Engineer: The target is a STAS domain-containing protein from Elstera. Its largely helical site mixes hydrophobic side chains with arginines and a lysine, so a binder has to cover greasy surface while accommodating positive charge. Our binder is an antibody Fv.

Target sequence: MTHTYFLRGAFDAEAAANLRSDLEALANGDVPVELDMTEVDFLDSSGVGAIVFLYKRLLARKLGLTLVGANGQPARLLEFLRVPRVIPMTSASINL

Starting design: VH: EVHLLESGGNLVQPGGSLRLSCAASGFTFSDYDMSWVRQAPGKGLEWVSGVSDDGEYTDYADAVKGRFTITRDNSKNTLYLQMNSLRAEDTAIYYCAKTEDLIGLTFYDSWGQGTLVTVSS VL: DIQMTQSPSSLSASVGDRVTITCQASQDIFDNLAWYQQKPGKAPELRIYDASTLHTGVPSRFSGSGSGTDFTFTISSLQPEDIATYYCQQYFSSRVTFGPGTKVDIK

Co-folded model of the target and the binder:
């Protein structure tokens, strides 16, 4: 069982702060997490820091994090910072 | 064993220039982001500048922006800091520091012993 | 830039005492906090990262806790070799910043 959480818009320091309680709840959950980034149009280093926070909290509980549907500037930043070396990134599902 | 050795610290007059080097060994230098961190005599640690593993991304503390330039030469396993328009408040020990992992998150698992820069008339 | 503060600025304690140092960030930095030990005349050394994870080889008397803006570094039983200045550092932003340090002495 996997919990999918949807992000949208700019994911920066303000967004991460506004989503703090949701990110904590995901970190304390009992299932792997997918962050759907399909609707994210901006990401900065603070947003990456929040993603890594979630990853490391889940890893400590032996649970996985996957980033789904990242594209555009967010995908380029994640690749530039080498995030895919440790956090799997996958495309959004293709609907037929 | 990771080893970082800074050099190039010296006494210079205000307005002068200096180039620091950091020789790295014991790890794959080109896999890691690097930073310069300084410490004024009797004071705390202050981040100065950082450079990505491939050298394409750099950033600077406001106090040094426009005056200092960080570079790296991965073929020589060497990090550099070009310091221009030096001021008395730049007086410090300058440390070379290696980030902990392959993600671009910036905390440091290895430090050199530092090189002293003194800016005084 | 994210400002970091530490308390106290200095302390003296006896061998075997529990020592607690605090660090506060000017904004939520989640768990992106490291603690360094700097012995007199030496370079800093990493002790804790991700707020609570001990770096390899660090004695178990060291611990870290907290998340968000308030963080604590604890030495459960102070030893003579723990004389040092301790710094916190945030890495939530790529423009990292350090706390002002807490000097720990043995009386």
């Amino acid at each position: 069982m996997t919990h999918t959480y949807f992000l949208r818009g700019a994911f920066d320091a303000e967004a991460a702060a506004n989503l703090r309680s949701d990110l904590e709840a995901l970190a304390n959950g009992d299932v792997p997490v997918e962050l759907d980034m399909t609707e994210v149009d901006f990401l900065d280093s603070s947003g990456v820091g929040a993603i890594v926070f979630l990853y490391k909290r889940l890893l400590a509980r032996k649970l996985g994090l996957t980033l789904v549907g990242a594209n555009g500037q967010p995908a380029r930043l994640l690749e530039f910072l080498r995030v895919p070396r440790v956090i799997p990134m996958t495309s959004a599902s293709i609907n037929l | 064993e990771v080893h970082l050795l800074e050099s190039g610290g010296n006494l210079v007059q205000p307005g002068g220039s200096l180039r620091l080097s950091c020789a790295a060994s014991g790890f794959t230098f080109s896999d890691y982001d690097m930073s310069w961190v300084r410490q004024a005599p009797g004071k705390g640690l202050e981040w100065v500048s950082g450079v990505s593993d491939d050298g394409e991304y750099t950033d600077y503390a406001d106090a040094v922006k426009g005056r200092f330039t960080i570079t790296r030469d991965n073929s020589k396993n060497t990090l550099y800091l070009q310091m221009n328009s030096l001021r008395a408040e730049d007086t410090a020990i300058y440390y070379c520091a290696k980030t902990e992992d392959l993600i671009g998150l910036t905390f440091y698992d290895s430090w050199g012993q530092g090189t002293l820069v003194t800016v005084s008339s | 830039d994210i400002q970091m503060t530490q308390s106290p600025s200095s302390l003296s304690a006896s061998v075997g005492d529990r020592v607690t140092i605090t660090c506060q960030a000017s904004q939520d930095i989640f768990d992106n906090l490291a603690w360094y030990q700097q012995k007199p005349g030496k370079a800093p050394e990493l002790r804790i990262y991700d707020a609570s994870t001990l770096h390899t080889g660090v004695p178990s008397r060291f611990s870290g806790s907290g998340s968000g803006t308030d963080f604590t570094f604890t030495i459960s039983s102070l030893q003579p070799e723990d004389i040092a200045t301790y710094y916190c550092q945030q890495y939530f932003s790529s423009r990292v910043t350090f706390g002002p340090g807490t000097k720990v002495d043995i009386k």

Analyst: All structures and outcomes here are computed predictions, with no measured affinity behind them. H: and L: mark the binder's heavy and light chains, and unprefixed residues are the target's. Numbering runs sequentially along each chain, without an antibody scheme. Each variant is compared with the running best, initially the starting design.

Engineer: What does L:F30W do? In CDR-L1, that phenylalanine nestles among A16, R20, L23, A50 and F53.

Analyst: The variant is predicted to bind worse and is dropped. It has no reliable pose, but the larger indole plausibly overfills the space between these helical residues.

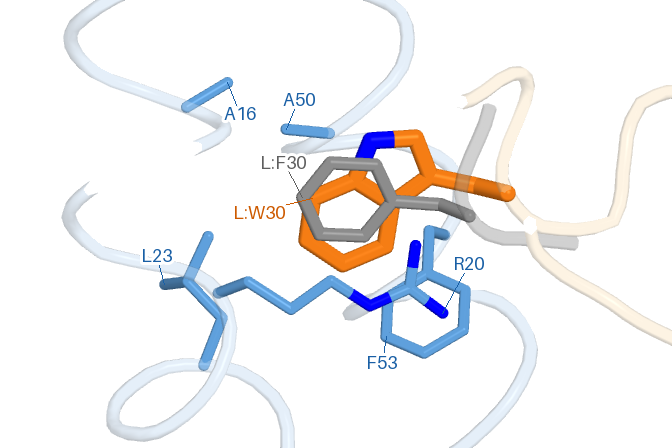
L:F30W beside A16, R20, L23, A50 and F53, with the old side chain gray, the new one orange and target residues blue. In every panel, a dashed line is a polar contact in that particular model; a bond that most other predictions lack is treated as absent in the text.

Engineer: How about H:F107Y with L:D31E? H:F107 in CDR-H3 grazes K56, while L:D31 in CDR-L1 lies against F53 and forms a salt bridge with R57.

Analyst: The pair is predicted to be neutral, so neither stays. Those contacts persist and H:L105 gains V48, but the longer glutamate sits near the like-charged E24. Small gains and costs may cancel.

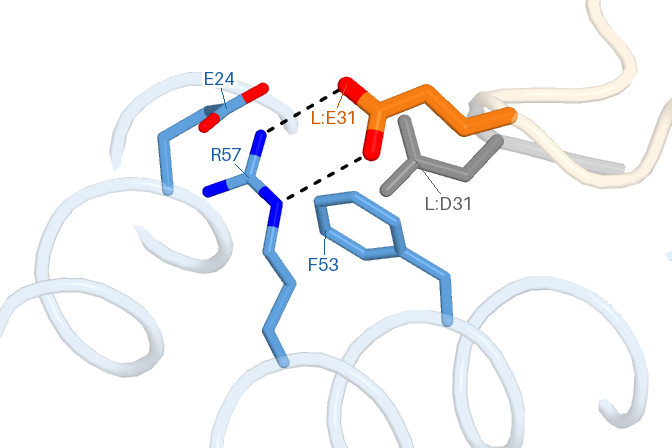
L:D31E with target residues E24, F53 and R57.

Engineer: And H:I103T, where the CDR-H3 isoleucine rests against V86?

Analyst: That is computed to be unfavorable, and isoleucine remains. The variant cannot be placed with confidence. Threonine is smaller and more polar, which probably makes it a poorer neighbor for valine.

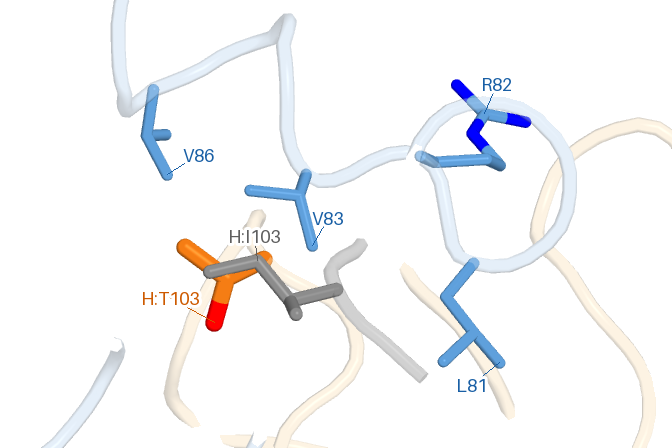
H:I103T near L81, R82, V83 and V86.

Engineer: Take H:Y57S with L:D28A. The CDR-H2 tyrosine leans on F80, and the CDR-L1 aspartate pairs with R20.

Analyst: Together they are predicted to be deleterious and are discarded. No dependable pose emerges. Losing either the aromatic contact or the salt bridge could explain the result.

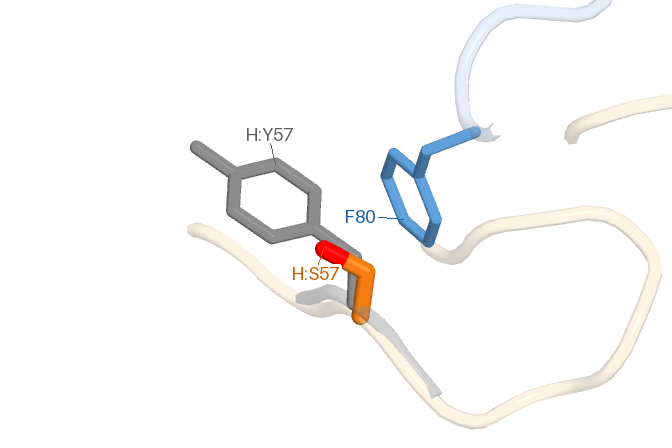
H:Y57S beside F80, with the variant laid onto the earlier design's pose.

Engineer: What if L:F30L replaces the ring that sits among A16, R20, L23, A50 and F53?

Analyst: The design is predicted to bind more weakly, and its placement is uncertain. Phenylalanine stays. Since tryptophan and leucine both fall short, this spot seems to need a particular size and shape as well as hydrophobicity.

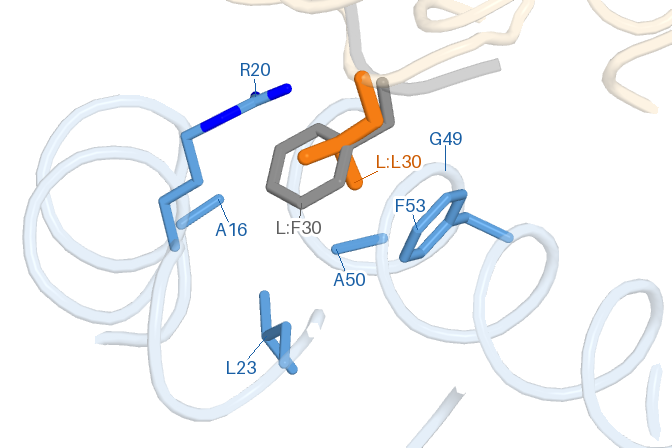
L:F30L among A16, R20, L23, G49, A50 and F53.

Engineer: L:D31G removes the side chain that meets F53 and pairs with R57. What follows?

Analyst: Predicted binding is about the same, and the running best stands. Glycine only skims F53 and has no salt bridge, while H:I103 picks up Y55. The R57 pairing appears dispensable, or the new contact compensates.

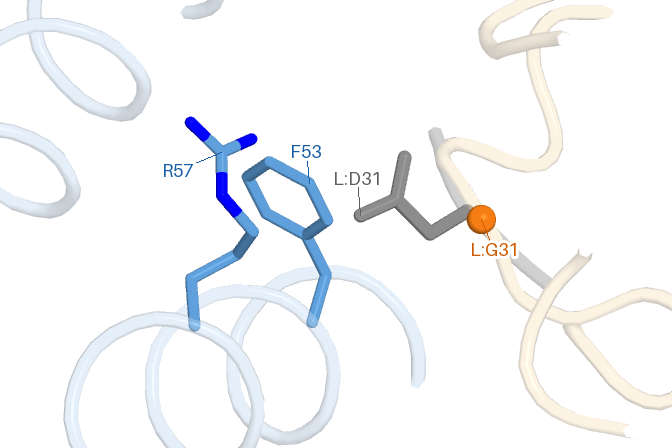
L:D31G next to F53 and R57.

Engineer: Consider H:I103E with L:F30L, altering the V86 contact and the ring lodged by L23 and F53.

Analyst: This variant is predicted to bind far worse and is set aside, with no trustworthy pose. The loss exceeds that of L:F30L alone, suggesting an added cost for putting a charge beside hydrophobic V86.

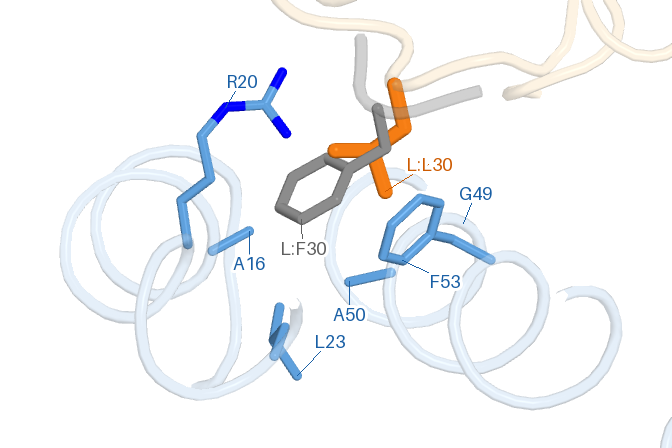
The L:F30L change in this pair, with A16, R20, L23, G49, A50 and F53.

Engineer: And L:D28Q with L:F30L? Both original residues touch R20, one through its charge and one through its ring.

Analyst: The combination is computed to be unfavorable, so the starting design still leads. Its contacts cannot be read reliably. Leucine alone gives a similar outcome, so this says little about glutamine.

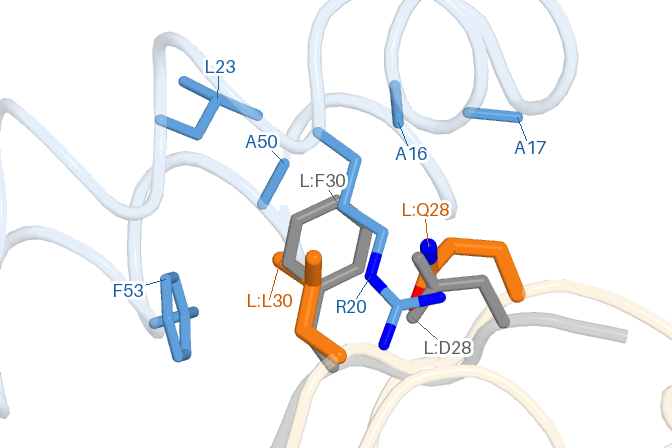
L:F30L and L:D28Q with A16, A17, R20, L23, A50 and F53.

Engineer: What about L:S93T in CDR-L3, where serine just brushes S45?

Analyst: It is predicted to bind better and becomes the running best. Threonine settles against S45, although the backbone hydrogen bond between H:G104 and L81 disappears. The added methyl probably turns a glancing contact into a snug one.

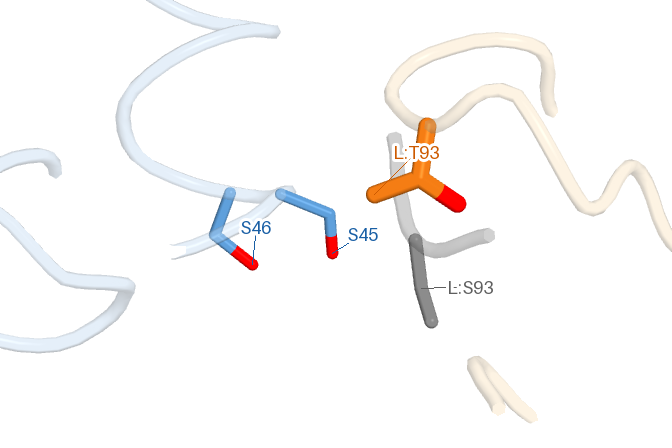
L:S93T alongside S45 and S46.

Engineer: Next is H:S52G with L:S94T. H:S52 in CDR-H2 hydrogen-bonds to R82, and L:S94 in CDR-L3 has no lasting target contact.

Analyst: This pair is predicted to be beneficial, and both carry forward. Glycine only grazes R82, threonine brushes L81, and L:D50 loses its salt bridge to K56. These contacts do not explain the gain, and neither change can be credited alone.

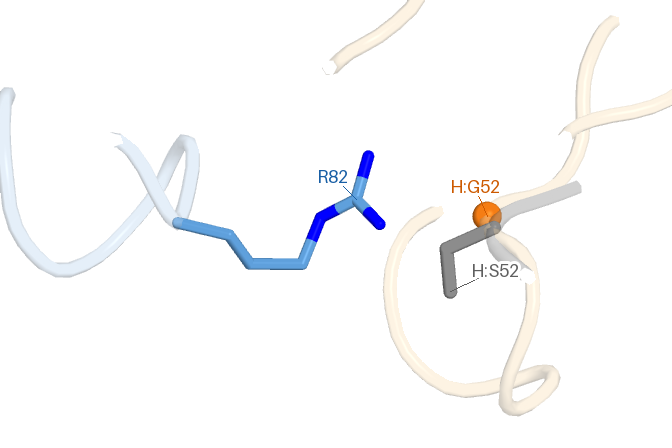
H:S52G next to R82.

Engineer: How do H:Y57R and L:D31H fare? The tyrosine now covers F80 and L81, and the aspartate still meets F53 and R57.

Analyst: The variant is predicted to bind far more weakly and is rejected. Histidine keeps F53 and hydrogen-bonds to the target's R57. The new arginine retains tyrosine's contacts and hydrogen-bonds to the F80 backbone, but lies close to R82. Since L:D31 tolerates other replacements, repulsion from R82 is the likelier cause, though it is not isolated.

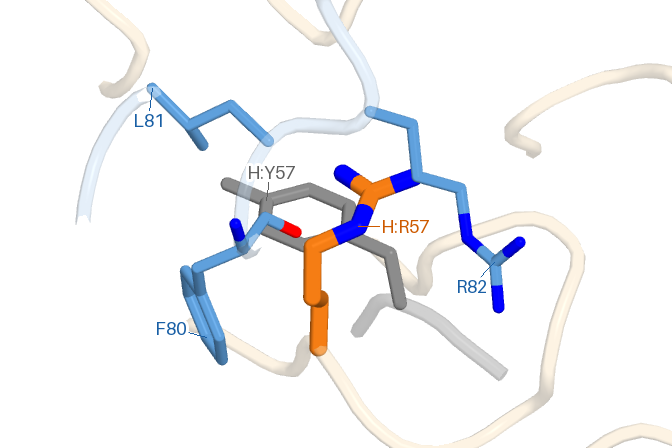
H:Y57R with F80, L81 and R82.

Engineer: Suppose L:D28Q comes with L:F92S. The aspartate pairs with R20, and the CDR-L3 phenylalanine lies over S46, G49 and A50.

Analyst: They are predicted to be neutral together and are not kept. Glutamine rests against A17 and R20, while serine only skims S45, S46 and G49. L:T94 closes onto L81, and H:L105 loses V52. The rearranged contacts may offset the missing ring and salt bridge.

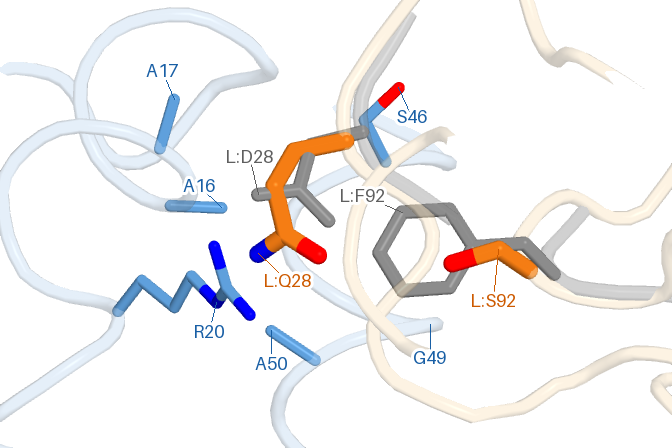
L:F92S and L:D28Q near A16, A17, R20, S46, G49 and A50.

Engineer: What of H:L105F with L:V96P? The CDR-H3 leucine contacts V48 and V52, with a hydrogen bond from its backbone to K56. The CDR-L3 valine makes no consistent target contact.

Analyst: This design is predicted to bind more tightly and takes over as the running best. Phenylalanine keeps leucine's contacts and adds G49 and L81. Proline stays off the target, but nearby L:T94 now hydrogen-bonds to S45 through backbone and side chain and presses against L81. The ring may fill the hydrophobic patch while proline steadies CDR-L3, but their shares are unknown.

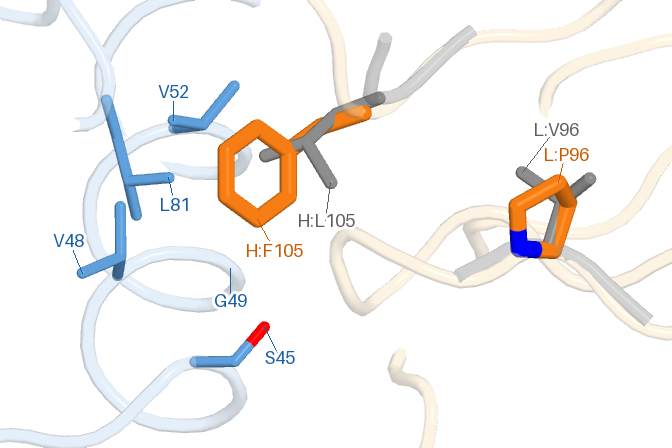
H:L105F and L:V96P with S45, V48, G49, V52 and L81.

Engineer: And H:D53R with L:F30G? That CDR-H2 aspartate bridges to R82 and R85, and the phenylalanine occupies its niche by L23, A50 and F53.

Analyst: The pair is computed to be strongly unfavorable and is dropped. No pose is dependable. Reversing a charge beside arginines and stripping out a well-fitted ring could each do harm.

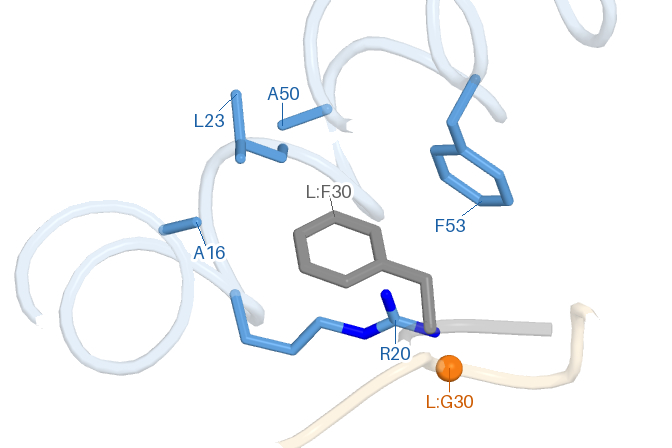
L:F30G amid A16, R20, L23, A50 and F53.

Engineer: What happens with H:I103A? The isoleucine now touches both V52 and V86.

Analyst: It is predicted to be deleterious, so isoleucine stays. Alanine merely brushes R82, and H:D101 loses its salt bridge to K56. Together with threonine and glutamate, this suggests the position needs nonpolar bulk.

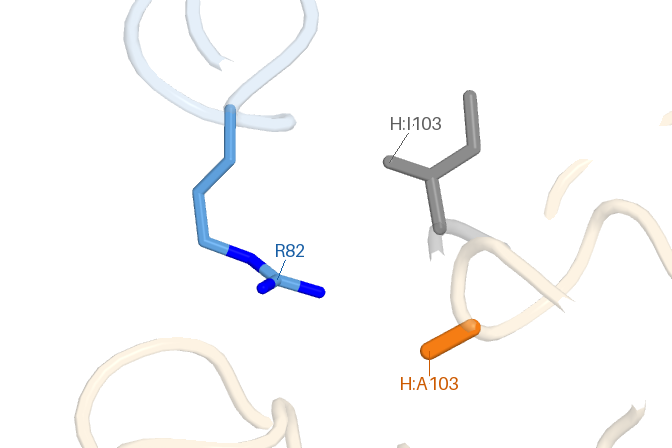
H:I103A near R82, with the old binder laid onto the new pose.

Engineer: Consider H:F105L with L:T93Q. The ring spans V48, G49, V52 and L81, and the threonine sits against S45 and S46.

Analyst: The variant is predicted to bind worse, and neither change is adopted. Leucine gives up G49 and L81. Glutamine hydrogen-bonds to S46, but L:T94 loses its hydrogen bonds to S45. Thinner hydrophobic contact, a disturbed CDR-L3, or both may be responsible.

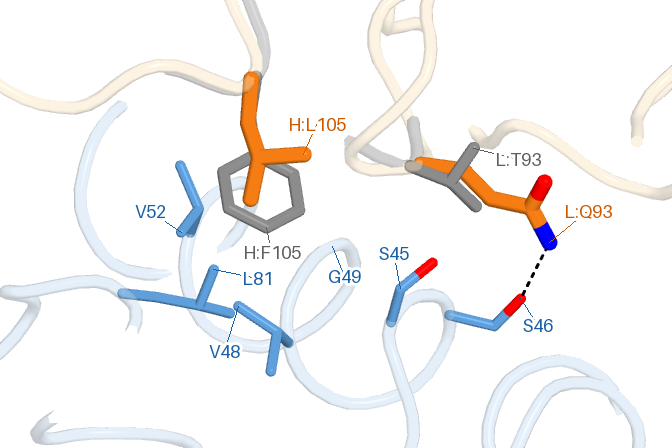
H:F105L and L:T93Q with S45, S46, V48, G49, V52 and L81.

Engineer: How about H:G52H with H:D54N in CDR-H2? The glycine scarcely reaches R82, and the aspartate has no stable target partner.

Analyst: They are computed to be unfavorable, leaving the running best unchanged. Histidine lies against R82 and hydrogen-bonds to it, and asparagine grazes R85. However, H:Y57 loses L81 and L:T94 loses its S45 hydrogen bonds. Added bulk may shift the interface, or removing negative charge near arginines may be costly.

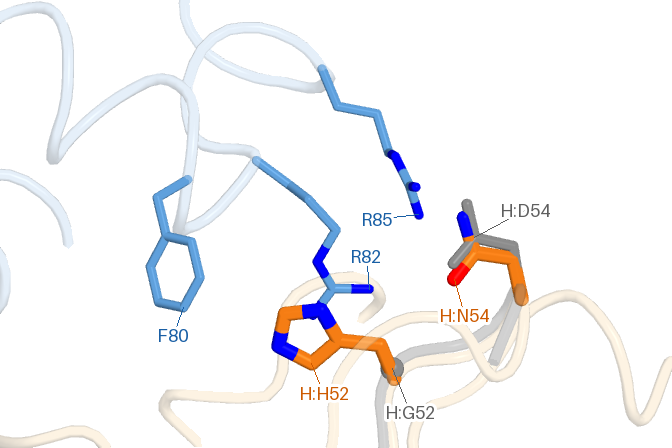
H:G52H and H:D54N beside F80, R82 and R85.

Engineer: Which design is best overall?

Analyst: The one carrying H:S52G, H:L105F, L:S93T, L:S94T and L:V96P. It is predicted to bind far better than the start, with a confidently modelled interface.

Final design: VH: EVHLLESGGNLVQPGGSLRLSCAASGFTFSDYDMSWVRQAPGKGLEWVSGVGDDGEYTDYADAVKGRFTITRDNSKNTLYLQMNSLRAEDTAIYYCAKTEDLIGFTFYDSWGQGTLVTVSS VL: DIQMTQSPSSLSASVGDRVTITCQASQDIFDNLAWYQQKPGKAPELRIYDASTLHTGVPSRFSGSGSGTDFTFTISSLQPEDIATYYCQQYFTTRPTFGPGTKVDIK

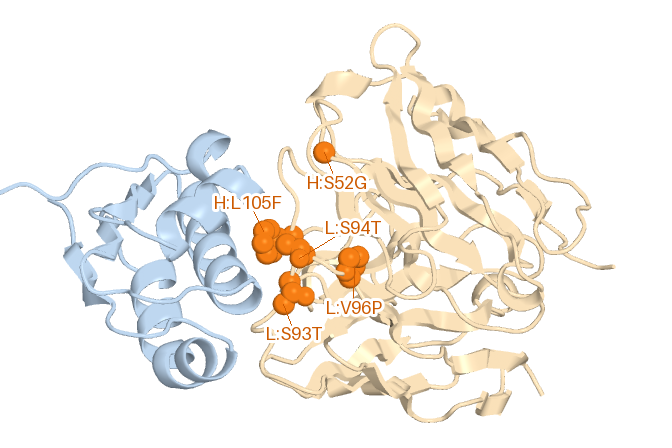
The final complex, with the target pale blue, the binder pale orange and side chains that differ from the start as orange spheres.

Engineer: What does this target want from a binder?

Analyst: The predictions favor fitted hydrophobic side chains bordered by acidic ones. The clearest preferences are L:F30, by L23 and F53, and H:I103, against V52 and V86. The best model also places aromatic H:F105 over V48, V52 and L81, and H:Y57 on F80, though their support comes from paired changes.

Around these, H:D33 pairs with R82, H:D53 with R82 and R85, and H:D101 with K56. The salt bridges from L:D28 and L:D31 look more negotiable. Near S45, the predictions favor compact, branched L:T93, while L:T94, L:P96 and small H:G52 each belong to a favorable pair.

They argue against resizing L:F30, making H:I103 small or polar and, less certainly, adding bulk at H:G52 or positive charge beside R82 and R85.